# Fitting a minibinder to a CatB-related O-acetyltransferase

This site on the CatB-related O-acetyltransferase of Limisphaera ngatamarikiensis is mostly loops, where aromatic and aliphatic side chains lie among arginines and exposed backbone groups. A binder has to cover the greasy patches while replacing the hydrogen bonds that their polar neighbours make with water.

Target sequence: MRLEGGPVYSVSVREILKRYHGVTVGMYTIGPCEAGPDNFAPGTVIGRYCSIYYTARVLEEDGPAGLVRWGPAWVPGAPRSAPLNLRKEGTVVGHDVYIGHNAVLLPSVSRVGHGAIVGAGSVVREDVPPYAVVTGNPARVVRYRFRPATVEKLLSEQWWLKSIDELIDLGIQLNRPIEVNEGR

Starting minibinder, 67 residues: GVSLRNFSPAEQDRLLAALTDKEIFVPTDLLFMFLHDVGMSAAEAADLVRDDPEEFLRRVNEWLRSR

Co-folded model of the target and the binder:
Amino acid sequence: MRLEGGPVYSVSVREILKRYHGVTVGMYTIGPCEAGPDNFAPGTVIGRYCSIYYTARVLEEDGPAGLVRWGPAWVPGAPRSAPLNLRKEGTVVGHDVYIGHNAVLLPSVSRVGHGAIVGAGSVVREDVPPYAVVTGNPARVVRYRFRPATVEKLLSEQWWLKSIDELIDLGIQLNRPIEVNEGR
Amino acid sequence: GVSLRNFSPAEQDRLLAALTDKEIFVPTDLLFMFLHDVGMSAAEAADLVRDDPEEFLRRVNEWLRSR
């Protein structure tokens, strides 16, 4: 299946990102496997069905961590270590998230909610609510993708846990967020 | 393969805004796979969503079922 192969959806590239750079990327997500591995801070988790422009960045927290860790390795590519010393959890980007060209998530961002849209050139300084559209520097919510009842339905149904084939089998109509057979 | 490099960033943002205006639900990765497979630019898609959202949805649903 084309969705399961190639650099965009490669399992091998996802393994490299996770092991070498500490970045987890969900299936069906476009962008991170084509971006430079340093674009995302270690510990970043990116969900399924996302579209993340290759120039987007999740910034690493700077700080004098000398109390718990000293000195960089002199050899480039040294494995990242000392999880207890760097126990700050990375940014969690939810599912079905779009992050546009040159958008930057500052270290203060813990979560980007499911279905959010981060517009091109945005500088995000705080968590982004589910299905919010944020733009600017500093980024602000300018609208929501759907009415509140629809957002609640999408969040409760967690459609992103299904494969594309499963979504097709359920008969999801794209002009109505979820008109799957209820009670099934 | 499909890549966001193939689409203008301004056109991508415009397409997403158009979909939001029409409250159309399409997972974003499926959207760009569709555009790639049918040879439609993000600008053309944004125009179609604005001008004839039912036709846009018909094409996406047809493409999805043909996979």
């Amino acid at each position: 299946m084309r969705l399961e192969g190639g650099p965009v959806y490669s399992v091998s590239v996802r393994e490299i990102l996770k092991r070498y750079h500490g970045v987890t990327v969900g299936m069906y997500t476009i962008g991170p496997c084509e971006a430079g591995p340093d674009n995302f801070a270690p510990g970043t988790v990116i969900g399924r069905y996302c579209s993340i422009y290759y120039t987007a960045r999740v910034l690493e927290e700077d700080g004098p961590a000398g109390l718990v860790r000293w000195g960089p390795a002199w050899v480039p590519g040294a494995p990242r270590s000392a999880p207890l010393n760097l126990r700050k959890e990375g940014t969690v980007v939810g599912h079905d998230v779009y992050i546009g060209h040159n958008a930057v998530l500052l270290p203060s961002v813990s979560r980007v909610g499911h279905g959010a849209i981060v517009g091109a050139g945005s500088v995000v300084r705080e968590d982004v609510p589910p299905y919010a559209v944020v733009t600017g520097n500093p980024a602000r919510v300018v609208r929501y993708r759907f009415r509140p009842a629809t957002v609640e339905k999408l969040l409760s149904e967690q459609w992103w846990l299904k494969s594309i084939d499963e979504l097709i089998d359920l008969g999801i109509q794209l002009n109505r967020p979820i008109e799957v057979n209820e009670g099934r | 393969g499909v890549s966001l490099r193939n689409f203008s960033p301004a056109e991508q943002d415009r397409l997403l805004a158009a979909l939001t205006d029409k409250e159309i639900f399409v997972p974003t990765d499926l959207l760009f796979m569709f555009l790639h497979d049918v040879g439609m630019s993000a600008a053309e898609a944004a125009d179609l969503v604005r001008d004839d959202p039912e036709e846009f949805l018909r094409r996406v649903n047809e493409w999805l079922r043909s996979r």

All structures and outcomes here are computed predictions, not measurements. Each mutant is built on the running best, and mutated positions always belong to the binder.

## The arginine-rich edge and its surroundings

The first mutant combines D to E at position 21, F to L at position 32 and N to V at position 61, and its predicted interaction is weaker than the starting design's. Originally, binder D21 forms a salt bridge with target R143, binder F32 rests on target S51 and Y98, and binder N61 meets target L174. The mutant cannot be placed reliably, and no single mutation can be blamed.

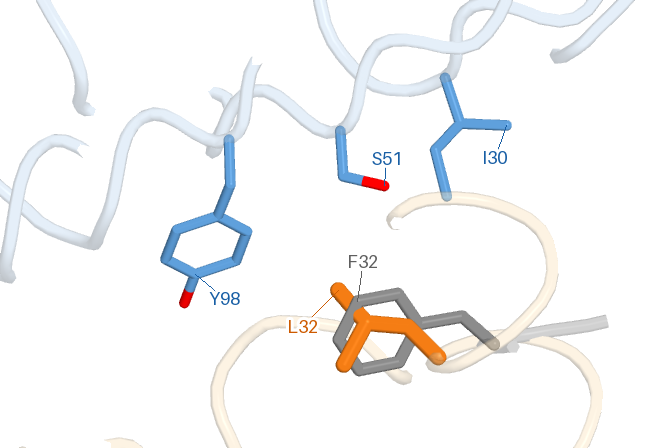
F to L at position 32, with the old side chain gray, the new one orange, and target I30, S51 and Y98 blue. In every panel, a dashed line is a polar contact in that particular model; the text follows the consensus of the predictions, so the two can differ.

With E to W at position 23, the binder is predicted to bind less tightly than the running best. This loop glutamate pairs with target R147, whereas the tryptophan mutant has no dependable pose. Trading that charge for a bulky neutral ring is a plausible cause.

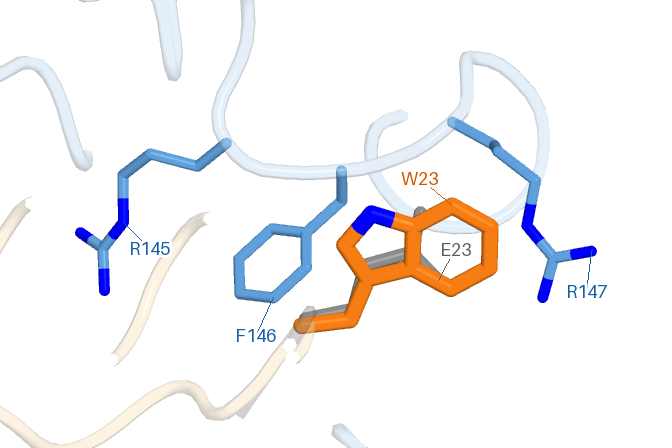
E to W at position 23, laid onto the earlier pose beside target R145, F146 and R147.

## Helix 1 and the loops on either side

D to E at position 13 is modelled as an affinity-enhancing change and becomes the running best. Both helix 1 acids touch target A120 and hydrogen-bond to its backbone, but glutamate gives up a bond to target Y98 and adds packing against target G119. The extra methylene may let the helix settle better, since contacts also appear elsewhere: binder E23 with target F146, binder P27 with target L174, and a salt bridge from binder E54 to target R176.

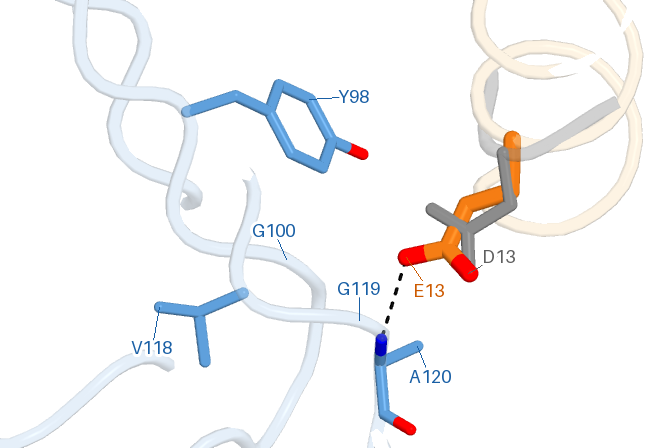
D to E at position 13, with target Y98, G100, V118, G119 and A120.

If S to D at position 3 is introduced, the target should find the binder an essentially unchanged partner, by prediction. The N-terminal loop loses its serine hydrogen bond to target E34, and binder R5 releases that residue's backbone. Aspartate, a poor match for another acid, makes no lasting contact, so these bonds seem to contribute little. Serine stays.

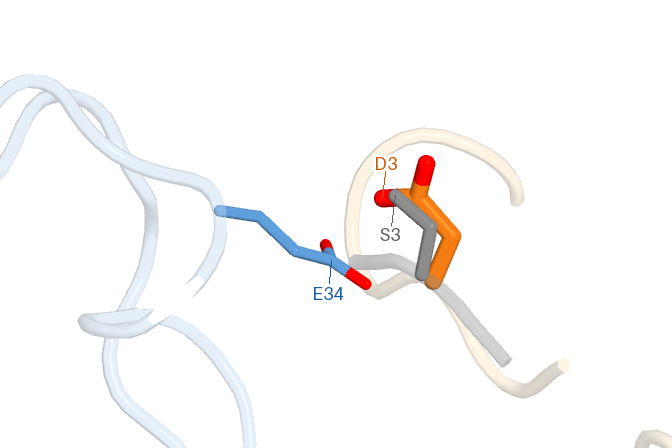
S to D at position 3, beside target E34.

Relative to the running best, V to A at position 26 makes the predicted interaction far weaker. Valine only grazes target R145 and L174, yet the alanine mutant has no convincing placement. Such light contacts do not explain the loss; perhaps the branched side chain shapes the loop leading into helix 2.

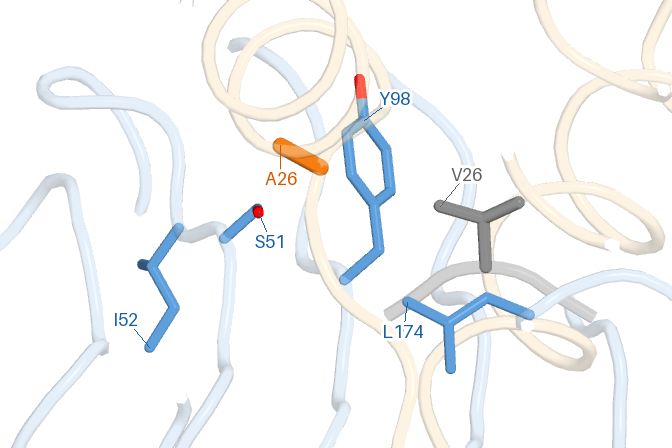
V to A at position 26, laid onto the earlier pose with target S51, I52, Y98 and L174.

## Helix 4 and the flanks of the interface

The mutant with L to Q at position 57 is predicted to bind more tightly and is carried forward. Both side chains lie against target N175 from helix 4, and the other changes are losses, including binder P27's packing on target L174. An amide may suit this polar neighbour better than leucine does, but the contacts do not establish why.

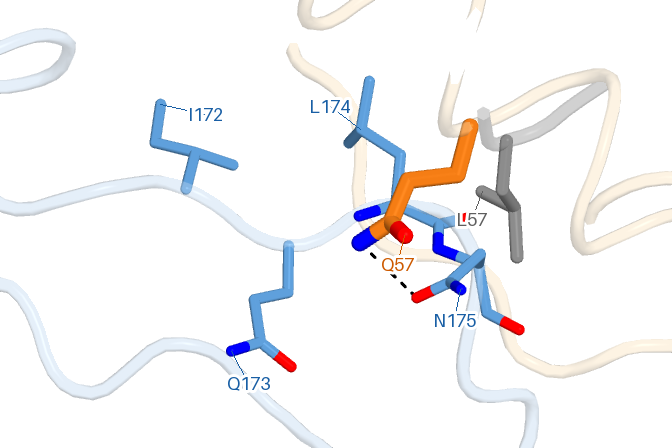
L to Q at position 57, with target I172, Q173, L174 and N175.

Together, L to I at position 4, E to V at position 13 and E to Y at position 23 sharply reduce computed affinity. In the running best, binder L4 nestles among target I30, S51, I52 and Y53, while the two glutamates engage the backbone of target A120 and the charge of target R147. No trustworthy pose emerges for the mutant. Removing the acids could explain this, as could moving the branch point at position 4.

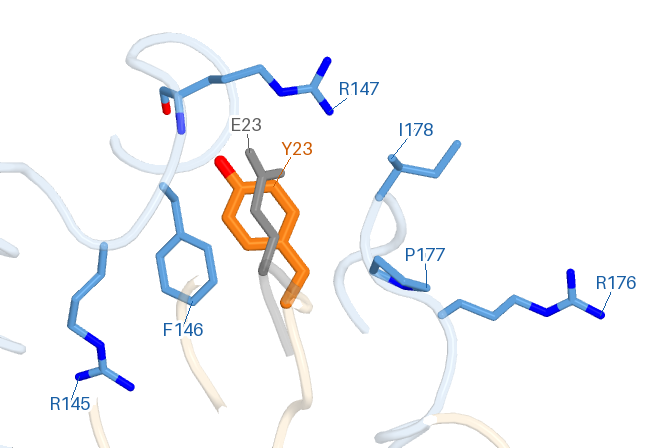
E to Y at position 23, laid onto the earlier pose near target R145, F146, R147 and R176 to I178.

Put in A to S at position 17, and the modelled partnership is about as tight as before. Either small side chain on helix 1 merely brushes target R143. Binder T28 gains a hydrogen bond to target D96 and binder Q57 reaches target P177, without evident benefit, so alanine remains.

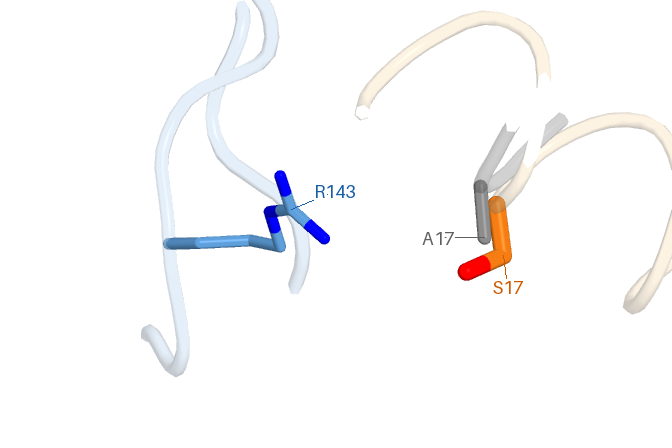
A to S at position 17, beside target R143.

E to D at position 54 leaves the predicted interaction neither stronger nor weaker. The earlier salt bridge from this helix 4 position to target R176 is not maintained in the running best, and aspartate finds no stable partner either. Shortening an unengaged acid apparently costs little, and the mutation is dropped.

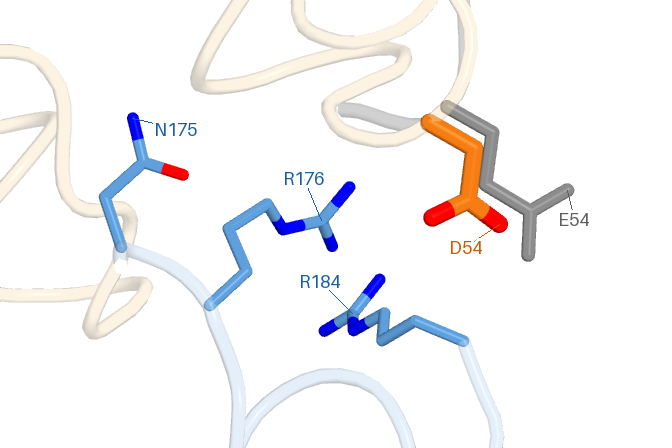
E to D at position 54, with target N175, R176 and R184.

## Around target Y98 and out to the rim

With F to I at position 32, the binder is expected to hold about as tightly as the running best. The helix 2 phenylalanine covers target S51 and Y98, while isoleucine leans on target I30. Meanwhile, the hydrogen bond to target Y98 passes from binder Q12 to binder E13. This rearrangement may compensate for the missing ring, but phenylalanine is kept.

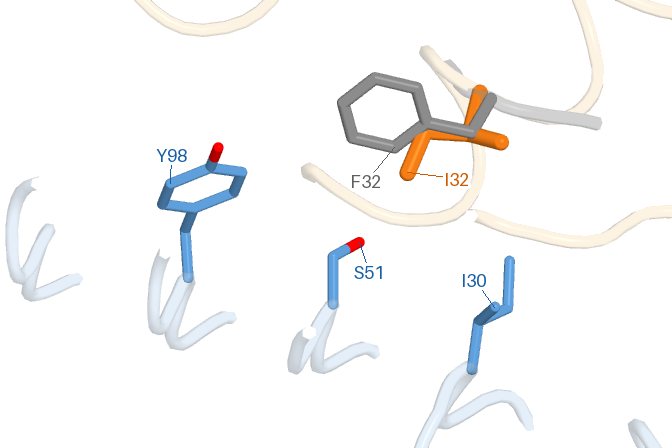
F to I at position 32, with target I30, S51 and Y98.

L to V at position 16 is an affinity-reducing change in the model. Valine still reaches target Y98 and I117 from helix 1, as leucine does, but packing thins elsewhere: binder L4 leaves target S51, binder E13 leaves target G119, and binder F32 leaves target Y98. The shorter side chain may keep its contacts only by shifting the binder at its neighbours' expense.

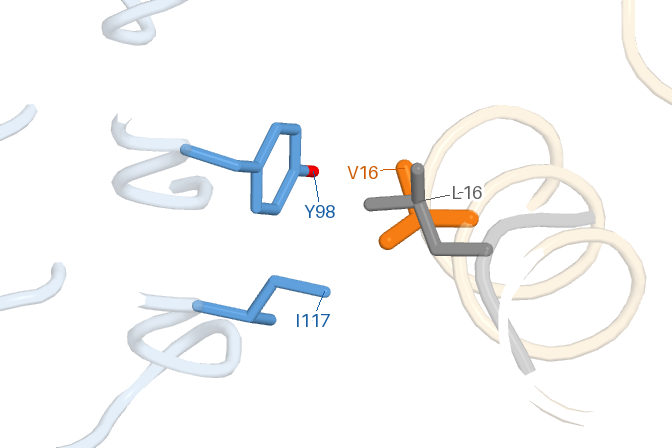
L to V at position 16, against target Y98 and I117.

Given A to E at position 17, K to Y at position 22 and N to R at position 61, the target is predicted to find much the same partner, and none is retained. Position 17 still skims target R143, and position 22 remains unengaged. At position 61, a glancing contact with target I172 gives way to packing on target N175, but brings positive charge near target R176. Those effects may cancel.

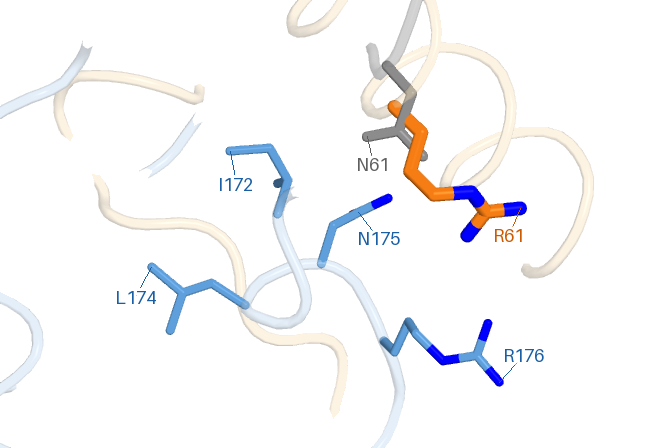
N to R at position 61, with target I172, L174, N175 and R176.

Combining L to P at position 4, E to G at position 23 and Q to E at position 57 makes the computed interaction far weaker. The original residues supply, respectively, packing and a backbone hydrogen bond at target Y53, the salt bridge to target R147, and contact with target N175. The mutant's position is uncertain. Proline restricts the backbone, glycine loosens it and glutamate adds charge, so any of them could contribute.

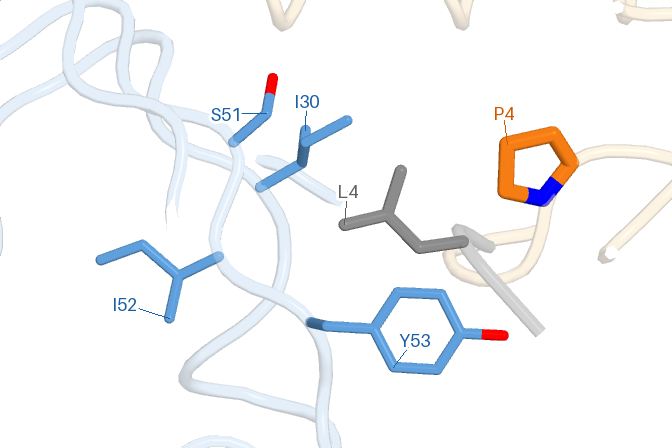
L to P at position 4, laid onto the earlier pose with target I30, S51, I52 and Y53.

## Helices 1 and 2 and their connecting loop

The mutant with L to F at position 16, D to S at position 29 and M to L at position 33 is predicted to bind far more tightly, and all three mutations enter the running best. Phenylalanine offers a larger surface to the same target Y98 and I117. At position 29, serine gives up aspartate's hydrogen bond to target Y9 and bonds to the backbone of target Y28. Its own backbone keeps a bond to target S51 and adds one to the backbone of target Y49. Position 33 loses its packing on target L3 and Y9.

Elsewhere, binder T28 and L30 add packing on target D96 and Y49, respectively. Fuller hydrophobic coverage and a more closely seated helix 2 are reasonable explanations, although the credit belongs to the combination.

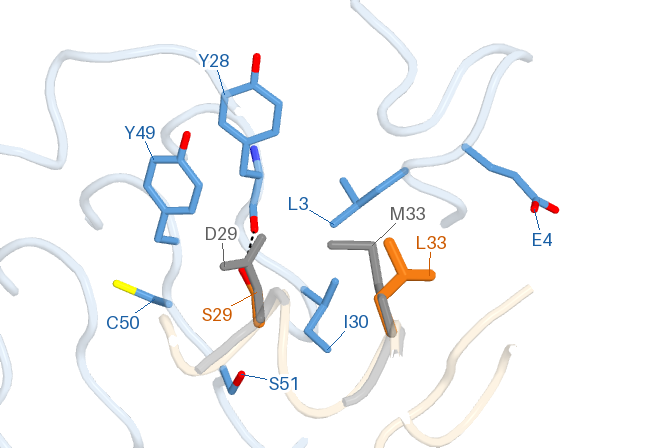
D to S at position 29 and M to L at position 33, with target L3, E4, Y28, I30, Y49, C50 and S51.

S to D at position 3, F to Q at position 25 and F to I at position 32 jointly lower the modelled affinity. Binder F25 sits among target F146, L154, W159 and L174. Of that cluster glutamine keeps only F146, though it adds hydrogen bonds to target D96 and R145. Position 3 again releases target E34, and position 32 retains only target I30. Because those two mutations were each neutral in earlier backgrounds, lost burial at position 25 is the likeliest cause, but it is not isolated.

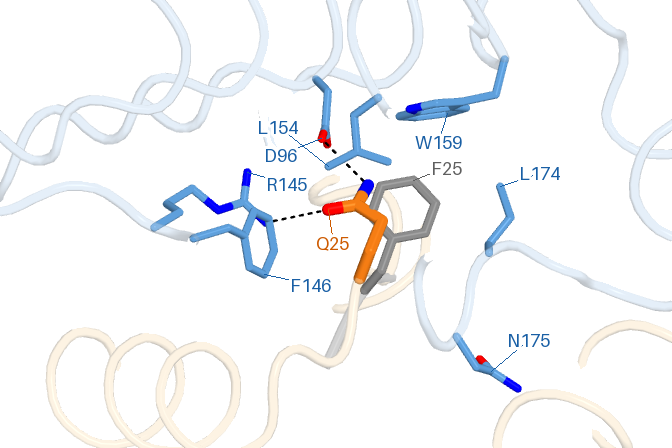
F to Q at position 25, with target D96, R145, F146, L154, W159, L174 and N175.

If Q to L at position 12, A to V at position 17 and K to E at position 22 are built in, the predicted partnership is no tighter or looser. Leucine preserves packing on target Y53 but cannot make glutamine's hydrogen bond to target Y98. Position 17 still grazes target R143, and position 22 loses a faint contact with target P177. New backbone hydrogen bonds from binder V2 and F7 to target Y9 and Y53 may offset the losses. The running best stands.

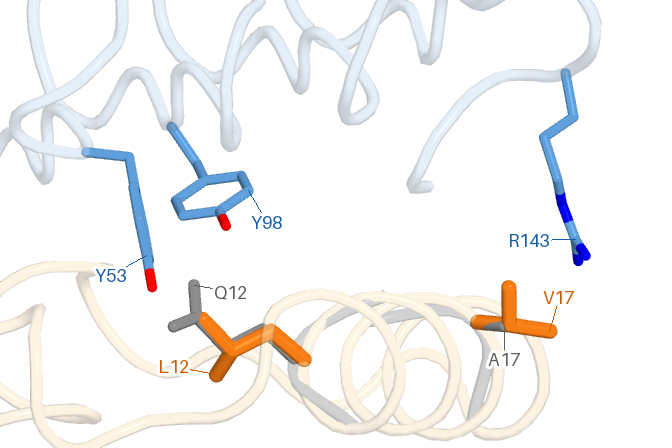
Q to L at position 12 and A to V at position 17, with target Y53, Y98 and R143.

## The whole interface

The best design overall carries D to E at position 13, L to F at position 16, D to S at position 29, M to L at position 33 and L to Q at position 57. Its interface is modelled with confidence, and its predicted binding is far better than the starting design's.

Final sequence: GVSLRNFSPAEQERLFAALTDKEIFVPTSLLFLFLHDVGMSAAEAADLVRDDPEEFQRRVNEWLRSR

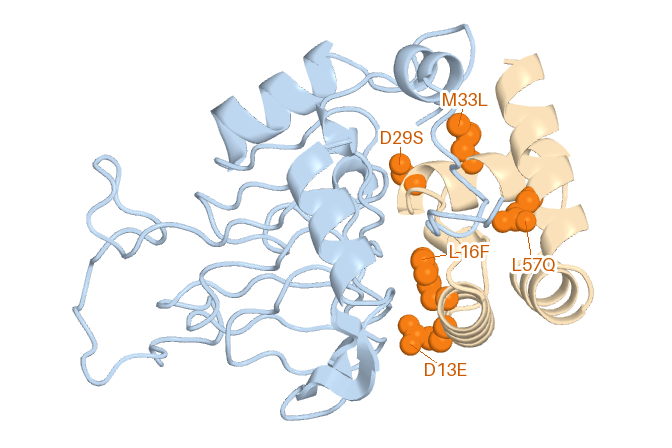
The final complex, with the target pale blue, the binder pale orange, and side chains that differ from the start as orange spheres.

The predictions favor substantial hydrophobic side chains at the main patches: leucine at binder position 4 against target I30 and Y53, phenylalanine at 16 against target Y98 and I117, and phenylalanine at 25 between target F146 and W159. The evidence for those exact residues comes from combined mutations. Single mutations support valine at 26, glutamate at 13 for the backbone of target A120, glutamate at 23 for target R147, and glutamine at 57 beside target N175. At the start of helix 2, the best model uses small polar residues, binder T28 and S29, to satisfy the target's backbone.

Binder positions 3, 12, 17, 22, 32, 54 and 61 each tolerate some change. The predictions argue against shrinking positions 16 or 26, against replacing the acid at 23 and, less directly, against making position 25 polar, even in exchange for new hydrogen bonds.